# Changing an antibody Fv against a bacterial response regulator transcription factor

Target, possibly a single domain of the protein: MDSNPVSNPRILVVLEDDSLFAILSYKLERQGFQVSRASDGIQALERMEQQYFELLLIDILIQKLDGFQVMREIQQREQVQEPGAMVVISAREDEDDILSAFRLGCVDYVTIPFSINVLIARLYNALKHVQHSPVRTG

Starting heavy and light chains, each numbered sequentially: VH: QVQLQESGPGLVKPSETLSLTCTVSGYSSTSFRGSNWIRQPFGKGLEWMGYIDINGQTKFNPSLKNRVTISRDTSKNQFSLKLSSVTAADTAVYYCARSILDGGIDYWGQGTTVTVSS VL: DIQMTQSPSSLSASVGDRVTITCRASQDIDDYLNWYQQKPGKAPKLLIYYAFFLQSGVPSRFSGSGSGTDYTFTISSLQPEDIATYFCQQSYSSHRTFGGGTKLEIK

Here is the predicted structure of the unmutated complex.
Amino acid sequence: MDSNPVSNPRILVVLEDDSLFAILSYKLERQGFQVSRASDGIQALERMEQQYFELLLIDILIQKLDGFQVMREIQQREQVQEPGAMVVISAREDEDDILSAFRLGCVDYVTIPFSINVLIARLYNALKHVQHSPVRTG
Amino acid sequence: QVQLQESGPGLVKPSETLSLTCTVSGYSSTSFRGSNWIRQPFGKGLEWMGYIDINGQTKFNPSLKNRVTISRDTSKNQFSLKLSSVTAADTAVYYCARSILDGGIDYWGQGTTVTVSS
Amino acid sequence: DIQMTQSPSSLSASVGDRVTITCRASQDIDDYLNWYQQKPGKAPKLLIYYAFFLQSGVPSRFSGSGSGTDYTFTISSLQPEDIATYFCQQSYSSHRTFGGGTKLEIK
Repeated sequence: MDSNPVSNPRILVVLEDDSLFAILSYKLERQGFQVSRASDGIQALERMEQQYFELLLIDILIQKLDGFQVMREIQQREQVQEPGAMVVISAREDEDDILSAFRLGCVDYVTIPFSINVLIARLYNALKHVQHSPVRTG
Repeated sequence: QVQLQESGPGLVKPSETLSLTCTVSGYSSTSFRGSNWIRQPFGKGLEWMGYIDINGQTKFNPSLKNRVTISRDTSKNQFSLKLSSVTAADTAVYYCARSILDGGIDYWGQGTTVTVSS
Repeated sequence: DIQMTQSPSSLSASVGDRVTITCRASQDIDDYLNWYQQKPGKAPKLLIYYAFFLQSGVPSRFSGSGSGTDYTFTISSLQPEDIATYFCQQSYSSHRTFGGGTKLEIK
């Protein structure tokens, strides 16, 4: 049977930069996304304990728990609702860092600096890894 | 809080090279999208001269690109401007500045006046 | 190069007036438009970024609007401390360009 397209996908954006978040949230909301924010790694895990997100966009260089630590915790903590797809942004260009992010399950790794419009296109591409809304049980 | 401060000579002779340094305090320049130089002749508009990004890549105003060099020293939280072959038309207030990812310039130095006197 | 045509070049208004400054780009800049205030003898200060967003600490009487090639900066109720020159700046291209400025005076 078919999978229904995700309507109004929920995205968690884990960024410390207020201006980048403001612009990205504005553009994403106009395209139908439900945007939530976390400004550090602990907040990111708290959000994912409270709600499922089709997409996680996460900066590696964030406070409290870095993006690698957050991605590892997603795999280890049962109370965390694993996102449908994860996209990483980072100033770190080393092959080892990129490969580590992919081993942790990200579907894309976007280096800083980047075009905001290109990032949005990559988020749409990442959304293709997410087939359905979760099925209600009970 | 981020602060930027220009330093360098205020007087430069025609045909010589103008050289300025910007010292950044508060946050490391590696957290910014671009480190910029902008200039303003007295009573006139603003002219963007160029930037250097966190990866060391530069972009320059095409009208200046043969004369302008921007470099950085991340260990000292500094970036620098060199403008070669100056003339009286290069007399201006020079600002170092930091931009956000979308190119808005959210932190400016106080500016330093450079006079090119023949 | 993307040319930014800013108008008016100067204007005079009374305290409490609504003030409007316009900026026209030579091509579509996809809302990558920033507004700055520069007081005499001081560096510019970012007021509005990405056409619409108020920079932290900037009073809510300042606002921006527009799209495509045409952008507008508004002061809803002019205050004495708003005497300054105002600049628009596009950041769509890597070669950033500024408008010519608008000198605002109080009657």

All structures and outcomes here are computed rather than measured, with each effect drawn from comparing predicted interfaces.

## CDR-H3 and the light chain along a target helix

Following heavy G103V, how does predicted binding compare with the starting design?

Result: It is better, and this mutant becomes the incumbent. Heavy Gly103 in CDR-H3 has no stable contact, whereas valine rests against target Ile23. Covering this hydrophobic helix residue probably outweighs heavy Ile100 losing touch with target Ser19.

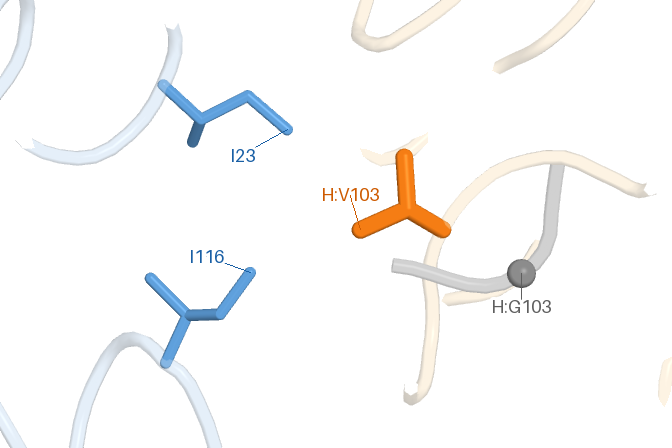
Heavy G103V near target Ile23 and Ile116, with the old side chain gray, the new one orange and target residues blue. These views use one predicted model apiece and draw its polar contacts as dashes; the text follows the consensus of the predictions, so the two can differ.

In which direction do light Y49R and F53L push predicted binding?

Result: Steeply downward, so both are dropped. Framework light Arg49 still meets target Ser19 and Ile23, but light Leu53 in CDR-L2 keeps target Ile23 and Tyr26 while losing Ala22. The salt bridge from light Asp30 to target Lys27 also disappears. This helix face may prefer broad rings, though neither change can be blamed alone.

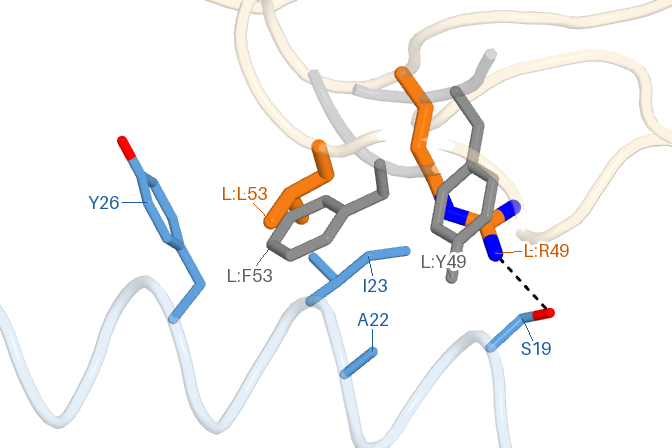
Light Y49R and F53L with target Ser19, Ala22, Ile23 and Tyr26.

Does light Y49N disrupt association with the target?

Result: Yes, predicted association suffers, and tyrosine stays. Its ring lies against target Ser19 and Ile23, which the shorter, polar asparagine only grazes. As with the arginine mutant, the bridge to target Lys27 goes and light Tyr32 leaves target Ile116, suggesting that light Tyr49 helps seat its chain.

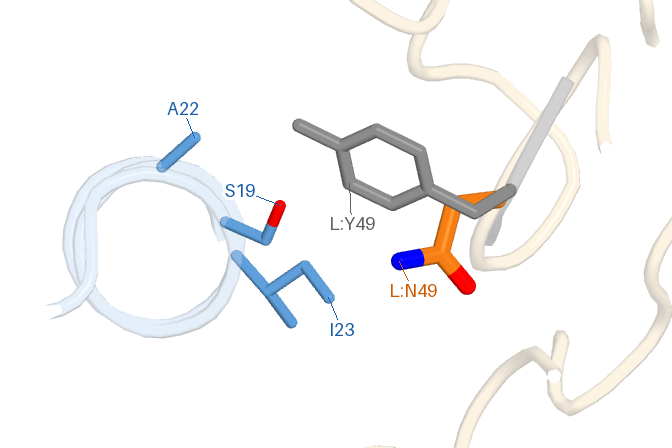
Light Y49N with target Ser19, Ala22 and Ile23.

Following light Y50K, how does the binder compare with the incumbent?

Result: It is predicted to bind far worse and is set aside. Light Tyr50 in CDR-L2 covers target Ile23, Tyr26 and Lys27 and hydrogen-bonds to Lys27. The mutant cannot be placed reliably, so its contacts are unknown. Losing the ring and putting a positive charge beside a target lysine are plausible causes.

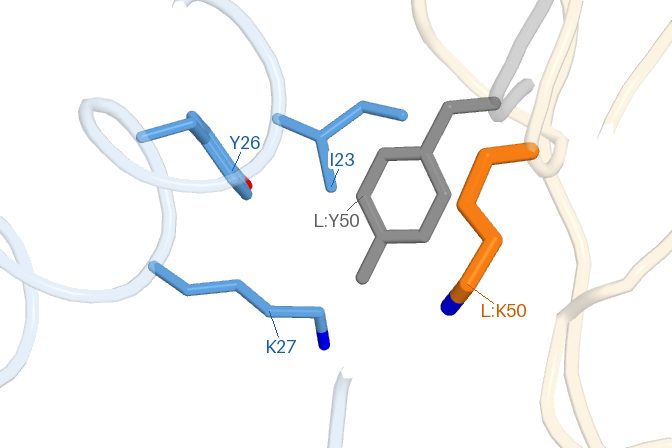
Light Y50K with target Ile23, Tyr26 and Lys27.

## The heavy-chain loops

Which way do heavy F32L and I100V move predicted binding?

Result: Nowhere much, and the incumbent stands. Heavy Phe32 in CDR-H1 touches target Leu20, Asp59, Ile89, Ile112 and Phe114, while leucine keeps only Leu20 and Ile112. Heavy Val100 meets target Asp17 as isoleucine does. The contacts do not explain why the smaller footprint is tolerated.

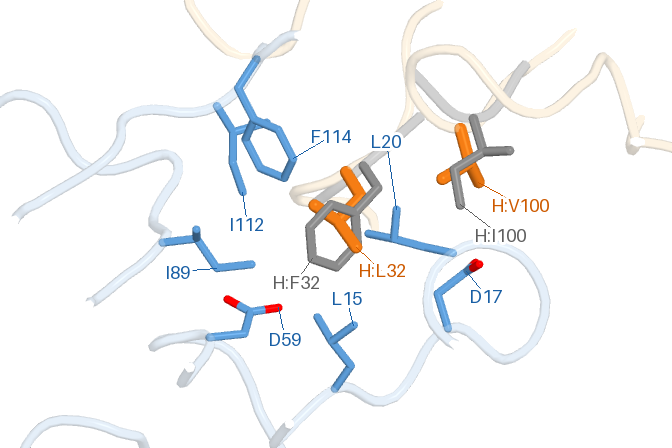
Heavy F32L and I100V with target Leu15, Asp17, Leu20, Asp59, Ile89, Ile112 and Phe114.

Do heavy I54R and L101V disrupt association?

Result: Yes, the model shows weaker association, and neither is kept. Heavy Arg54 in CDR-H2 retains target Ala91 and adds Ile112. Heavy Leu101 in CDR-H3 nestles against target Leu20, Pro113 and Phe114, but valine merely brushes Phe114. Lost hydrophobic contact is a likely cost, although the arginine may contribute.

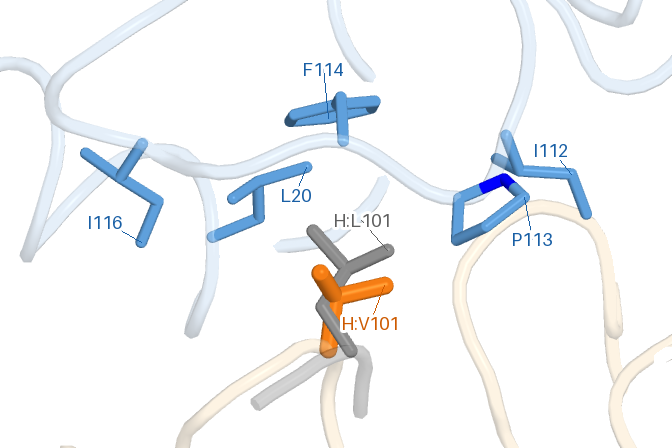
Heavy L101V with target Leu20, Ile112, Pro113, Phe114 and Ile116.

With heavy S31L, how does predicted binding compare?

Result: It is worse than the incumbent's, so serine remains. This CDR-H1 serine skims target Asp59, Leu61 and Ile112, and leucine settles against Leu61. However, light Tyr32 loses its hydrogen bond to target Asn117, so the added bulk may shift the whole binder.

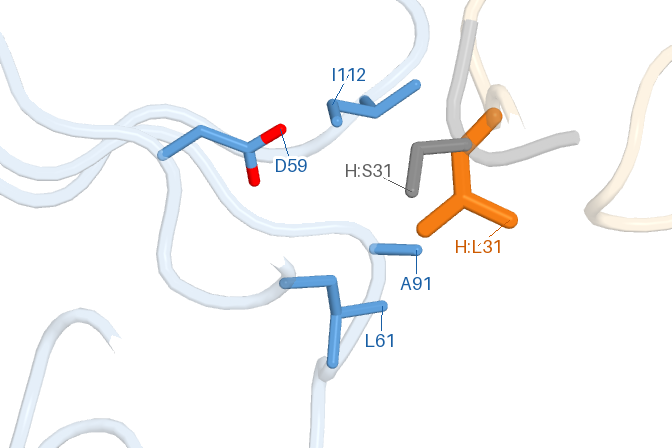
Heavy S31L with target Asp59, Leu61, Ala91 and Ile112.

In which direction do heavy Q57N and D102Q push predicted binding?

Result: Upward, and both enter the incumbent. Heavy position 57 in CDR-H2 makes no lasting contact either way. In CDR-H3, heavy Asp102 is also unengaged, but the longer, neutral glutamine hydrogen-bonds to the backbone of target Ile116. That bond could explain the gain, though the changes are not tested separately.

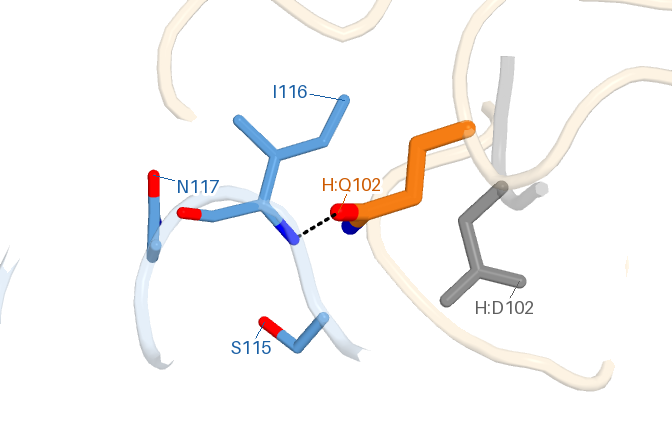
Heavy D102Q with target Ser115, Ile116 and Asn117.

Does heavy D53Y disrupt association?

Result: No, predicted association is promoted, and the change is carried forward. Heavy Asp53 in CDR-H2 touches target Pro113, while tyrosine spans Ile112 as well, a nonpolar surface that probably suits a ring better than a charge. Heavy Asn57 now hydrogen-bonds to target Glu93 and the Ile112 backbone, and heavy Asn55 leans on target Ala91.

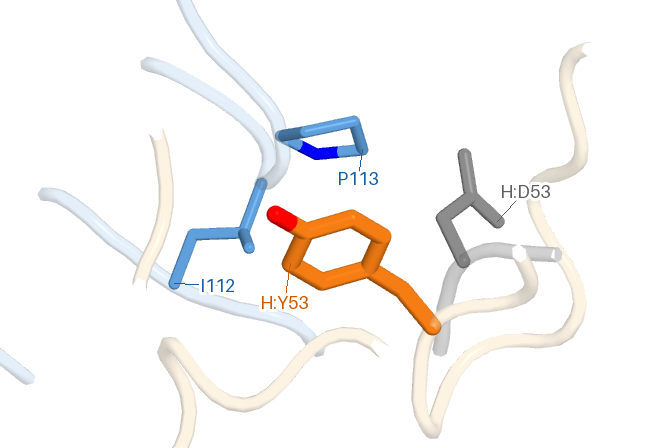
Heavy D53Y with target Ile112 and Pro113.

## Aromatic positions on both chains

Following light Y32H, how does the binder compare with the incumbent?

Result: It is expected to bind worse, and the change is discarded. Light Tyr32 in CDR-L1 lies against target Ile116 and Asn117 and hydrogen-bonds to Asn117. Histidine leaves Ile116 and scarcely reaches Asn117, perhaps because its ring is smaller and more polar.

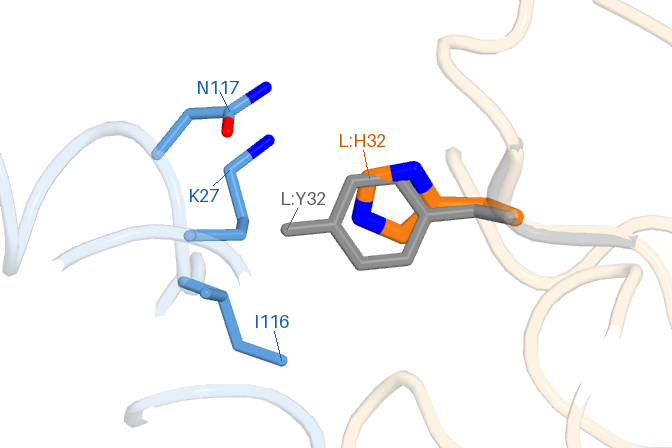
Light Y32H with target Lys27, Ile116 and Asn117.

Where do heavy N57S and light F53Y take predicted binding?

Result: It stays about level, and neither is adopted. Heavy Ser57 keeps target Pro113 but loses asparagine's hydrogen bonds to target Glu93 and Ile112. Light Tyr53 only skims target Ala22, Ile23 and Tyr26, where phenylalanine sits snugly. These losses leave the even outcome unexplained.

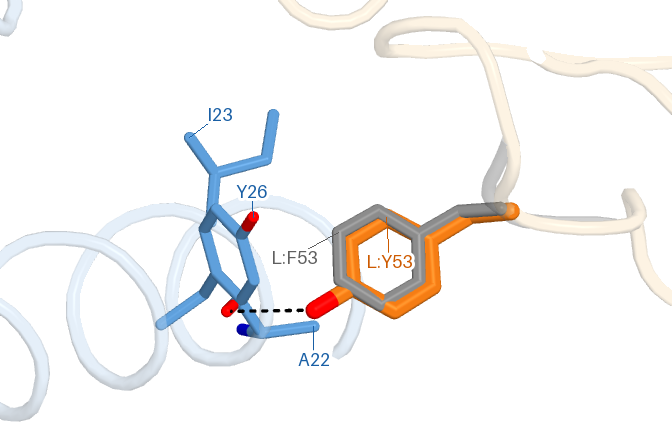
Light F53Y with target Ala22, Ile23 and Tyr26.

Does heavy F32Y disturb association?

Result: No, predicted association is essentially unaffected, and phenylalanine stays. Tyrosine keeps target Leu15, Leu20 and Asp59, adds Asp17 and hydrogen-bonds to Asp59, but gives up Ile89, Ile112 and Phe114. The polar gain may offset the hydrophobic loss.

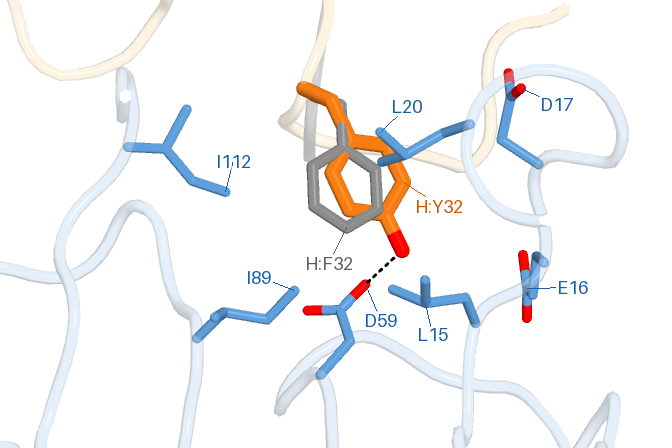
Heavy F32Y with target Leu15, Glu16, Asp17, Leu20, Asp59, Ile89 and Ile112.

With heavy I100R and light F53Y, how does predicted binding compare?

Result: It is far worse, and the incumbent holds. Where isoleucine simply touches target Asp17, heavy Arg100 adds a salt bridge to it and a hydrogen bond to target Ser19. Yet light Tyr53 loses target Ala22, light Phe52 leaves target Tyr26, and light Tyr32 leaves target Asn117. Since F53Y was tolerated alongside N57S, suspicion falls on the long arginine displacing the light chain, though this is unproven.

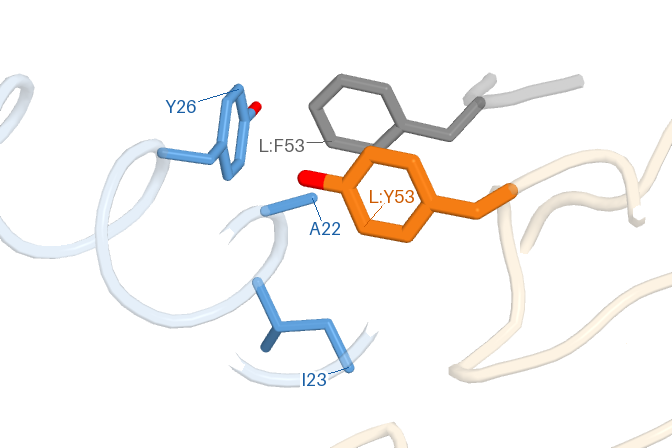
Light F53Y with target Ala22, Ile23 and Tyr26.

In which direction do heavy F32Y and Y53H push predicted binding?

Result: Downward, so both are dropped. Heavy Tyr32 again hydrogen-bonds to target Asp59, and heavy His53 still meets target Ile112 and Pro113. However, heavy Asn55 loses target Ala91, and heavy Asn57 loses its bond to target Glu93. A new salt bridge from heavy Arg33 to target Asp17 does not compensate. F32Y alone is neutral, which points to histidine supporting CDR-H2 less well.

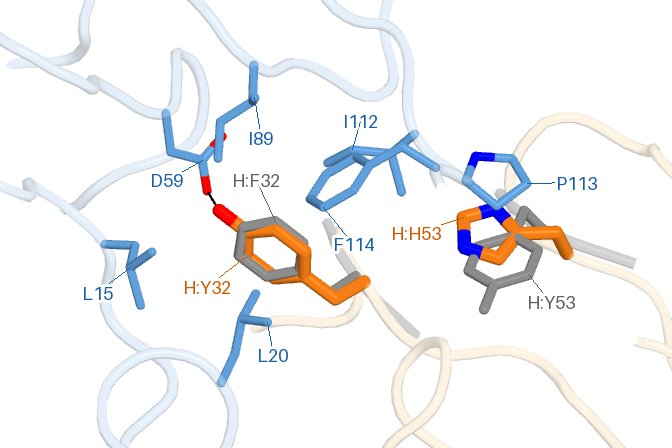
Heavy F32Y and Y53H with target Leu15, Leu20, Asp59, Ile89, Ile112, Pro113 and Phe114.

## CDR-H1, CDR-H3 and CDR-L1

Does heavy S29N disrupt association?

Result: No, modelled association is about the same, and serine is retained. Serine hardly reaches target Glu16, and asparagine only brushes Glu16 and Gln63. This CDR-H1 position seems too peripheral for a modest polar swap to matter.

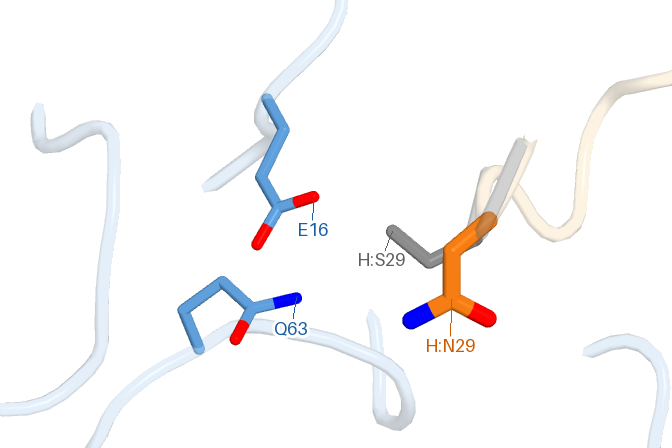
Heavy S29N with target Glu16 and Gln63.

Following heavy L101Y, how does the binder compare with the incumbent?

Result: It is predicted to bind worse, so leucine stays. Tyrosine keeps target Pro113 and Phe114 but trades Leu20 for Ile112, and light Tyr49 loses a hydrogen bond to target Ser19. Both the valine and tyrosine mutants lose Leu20, suggesting that this site favors leucine's size and shape.

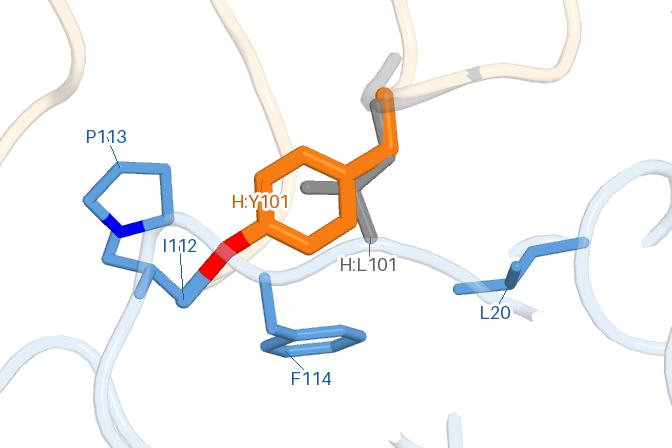
Heavy L101Y with target Leu20, Ile112, Pro113 and Phe114.

Which way does light Y32F move predicted binding?

Result: It stays put, as does the incumbent. Phenylalanine keeps target Ile116 but loses Asn117, hydrogen bond included, while heavy Ile100 gains target Leu20. Set beside the histidine mutant, this suggests that covering Ile116 matters more than the hydroxyl does.

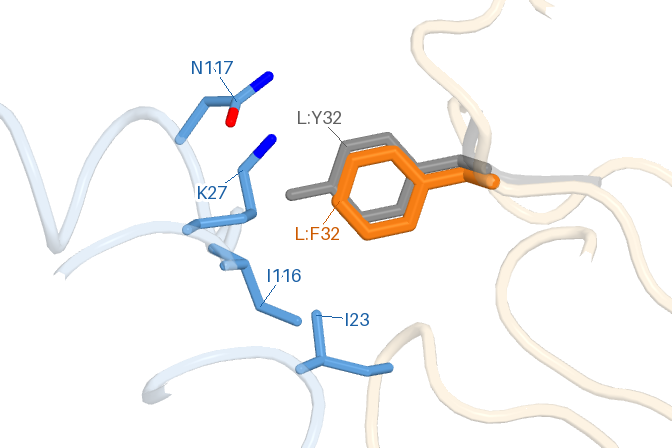
Light Y32F with target Lys27, Ile23, Ile116 and Asn117.

## What the target wants from a binder

The best design carries heavy D53Y, Q57N, D102Q and G103V. It has a confidently modelled interface and is predicted to bind far better than the start.

Final sequences: VH: QVQLQESGPGLVKPSETLSLTCTVSGYSSTSFRGSNWIRQPFGKGLEWMGYIYINGNTKFNPSLKNRVTISRDTSKNQFSLKLSSVTAADTAVYYCARSILQVGIDYWGQGTTVTVSS VL: DIQMTQSPSSLSASVGDRVTITCRASQDIDDYLNWYQQKPGKAPKLLIYYAFFLQSGVPSRFSGSGSGTDYTFTISSLQPEDIATYFCQQSYSSHRTFGGGTKLEIK

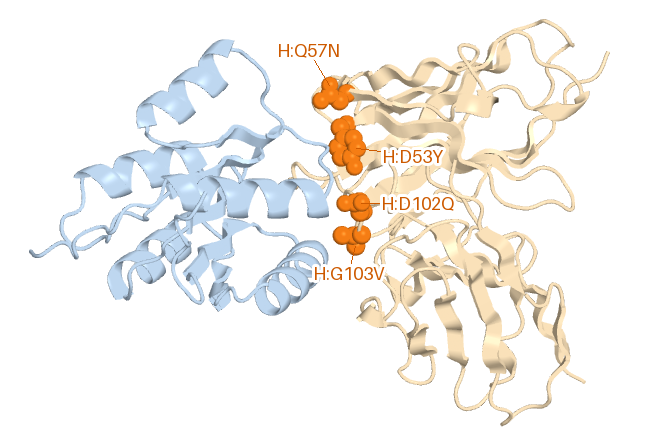
The whole final complex, with the target pale blue, the binder pale orange and side chains that differ from the start as orange spheres.

On the target helix bearing Ile23, Tyr26 and Lys27, the predictions favor aromatic cover from light Tyr49 and Tyr50, with heavy Val103 filling in beside Ile23. Light Asp30 supplies a complementary charge for target Lys27, though it is never varied.

Across target Leu20 and the Ile112 to Phe114 loop, they favor heavy Leu101 and Tyr53. Heavy position 32 is more forgiving, accepting phenylalanine, tyrosine or, alongside I100V, leucine. Target Ile116 appears to want a tyrosine or phenylalanine ring at light 32 and, less certainly, a backbone partner such as heavy Gln102.

The predictions argue against giving up the rings at light 49 and 50, resizing heavy 101, placing leucine at heavy 31, or using histidine at light 32 and probably heavy 53. Every mutant that introduces arginine or lysine fares worse, though most carry another change too. Above all, avoid gaining a local contact at the expense of those elsewhere in the interface.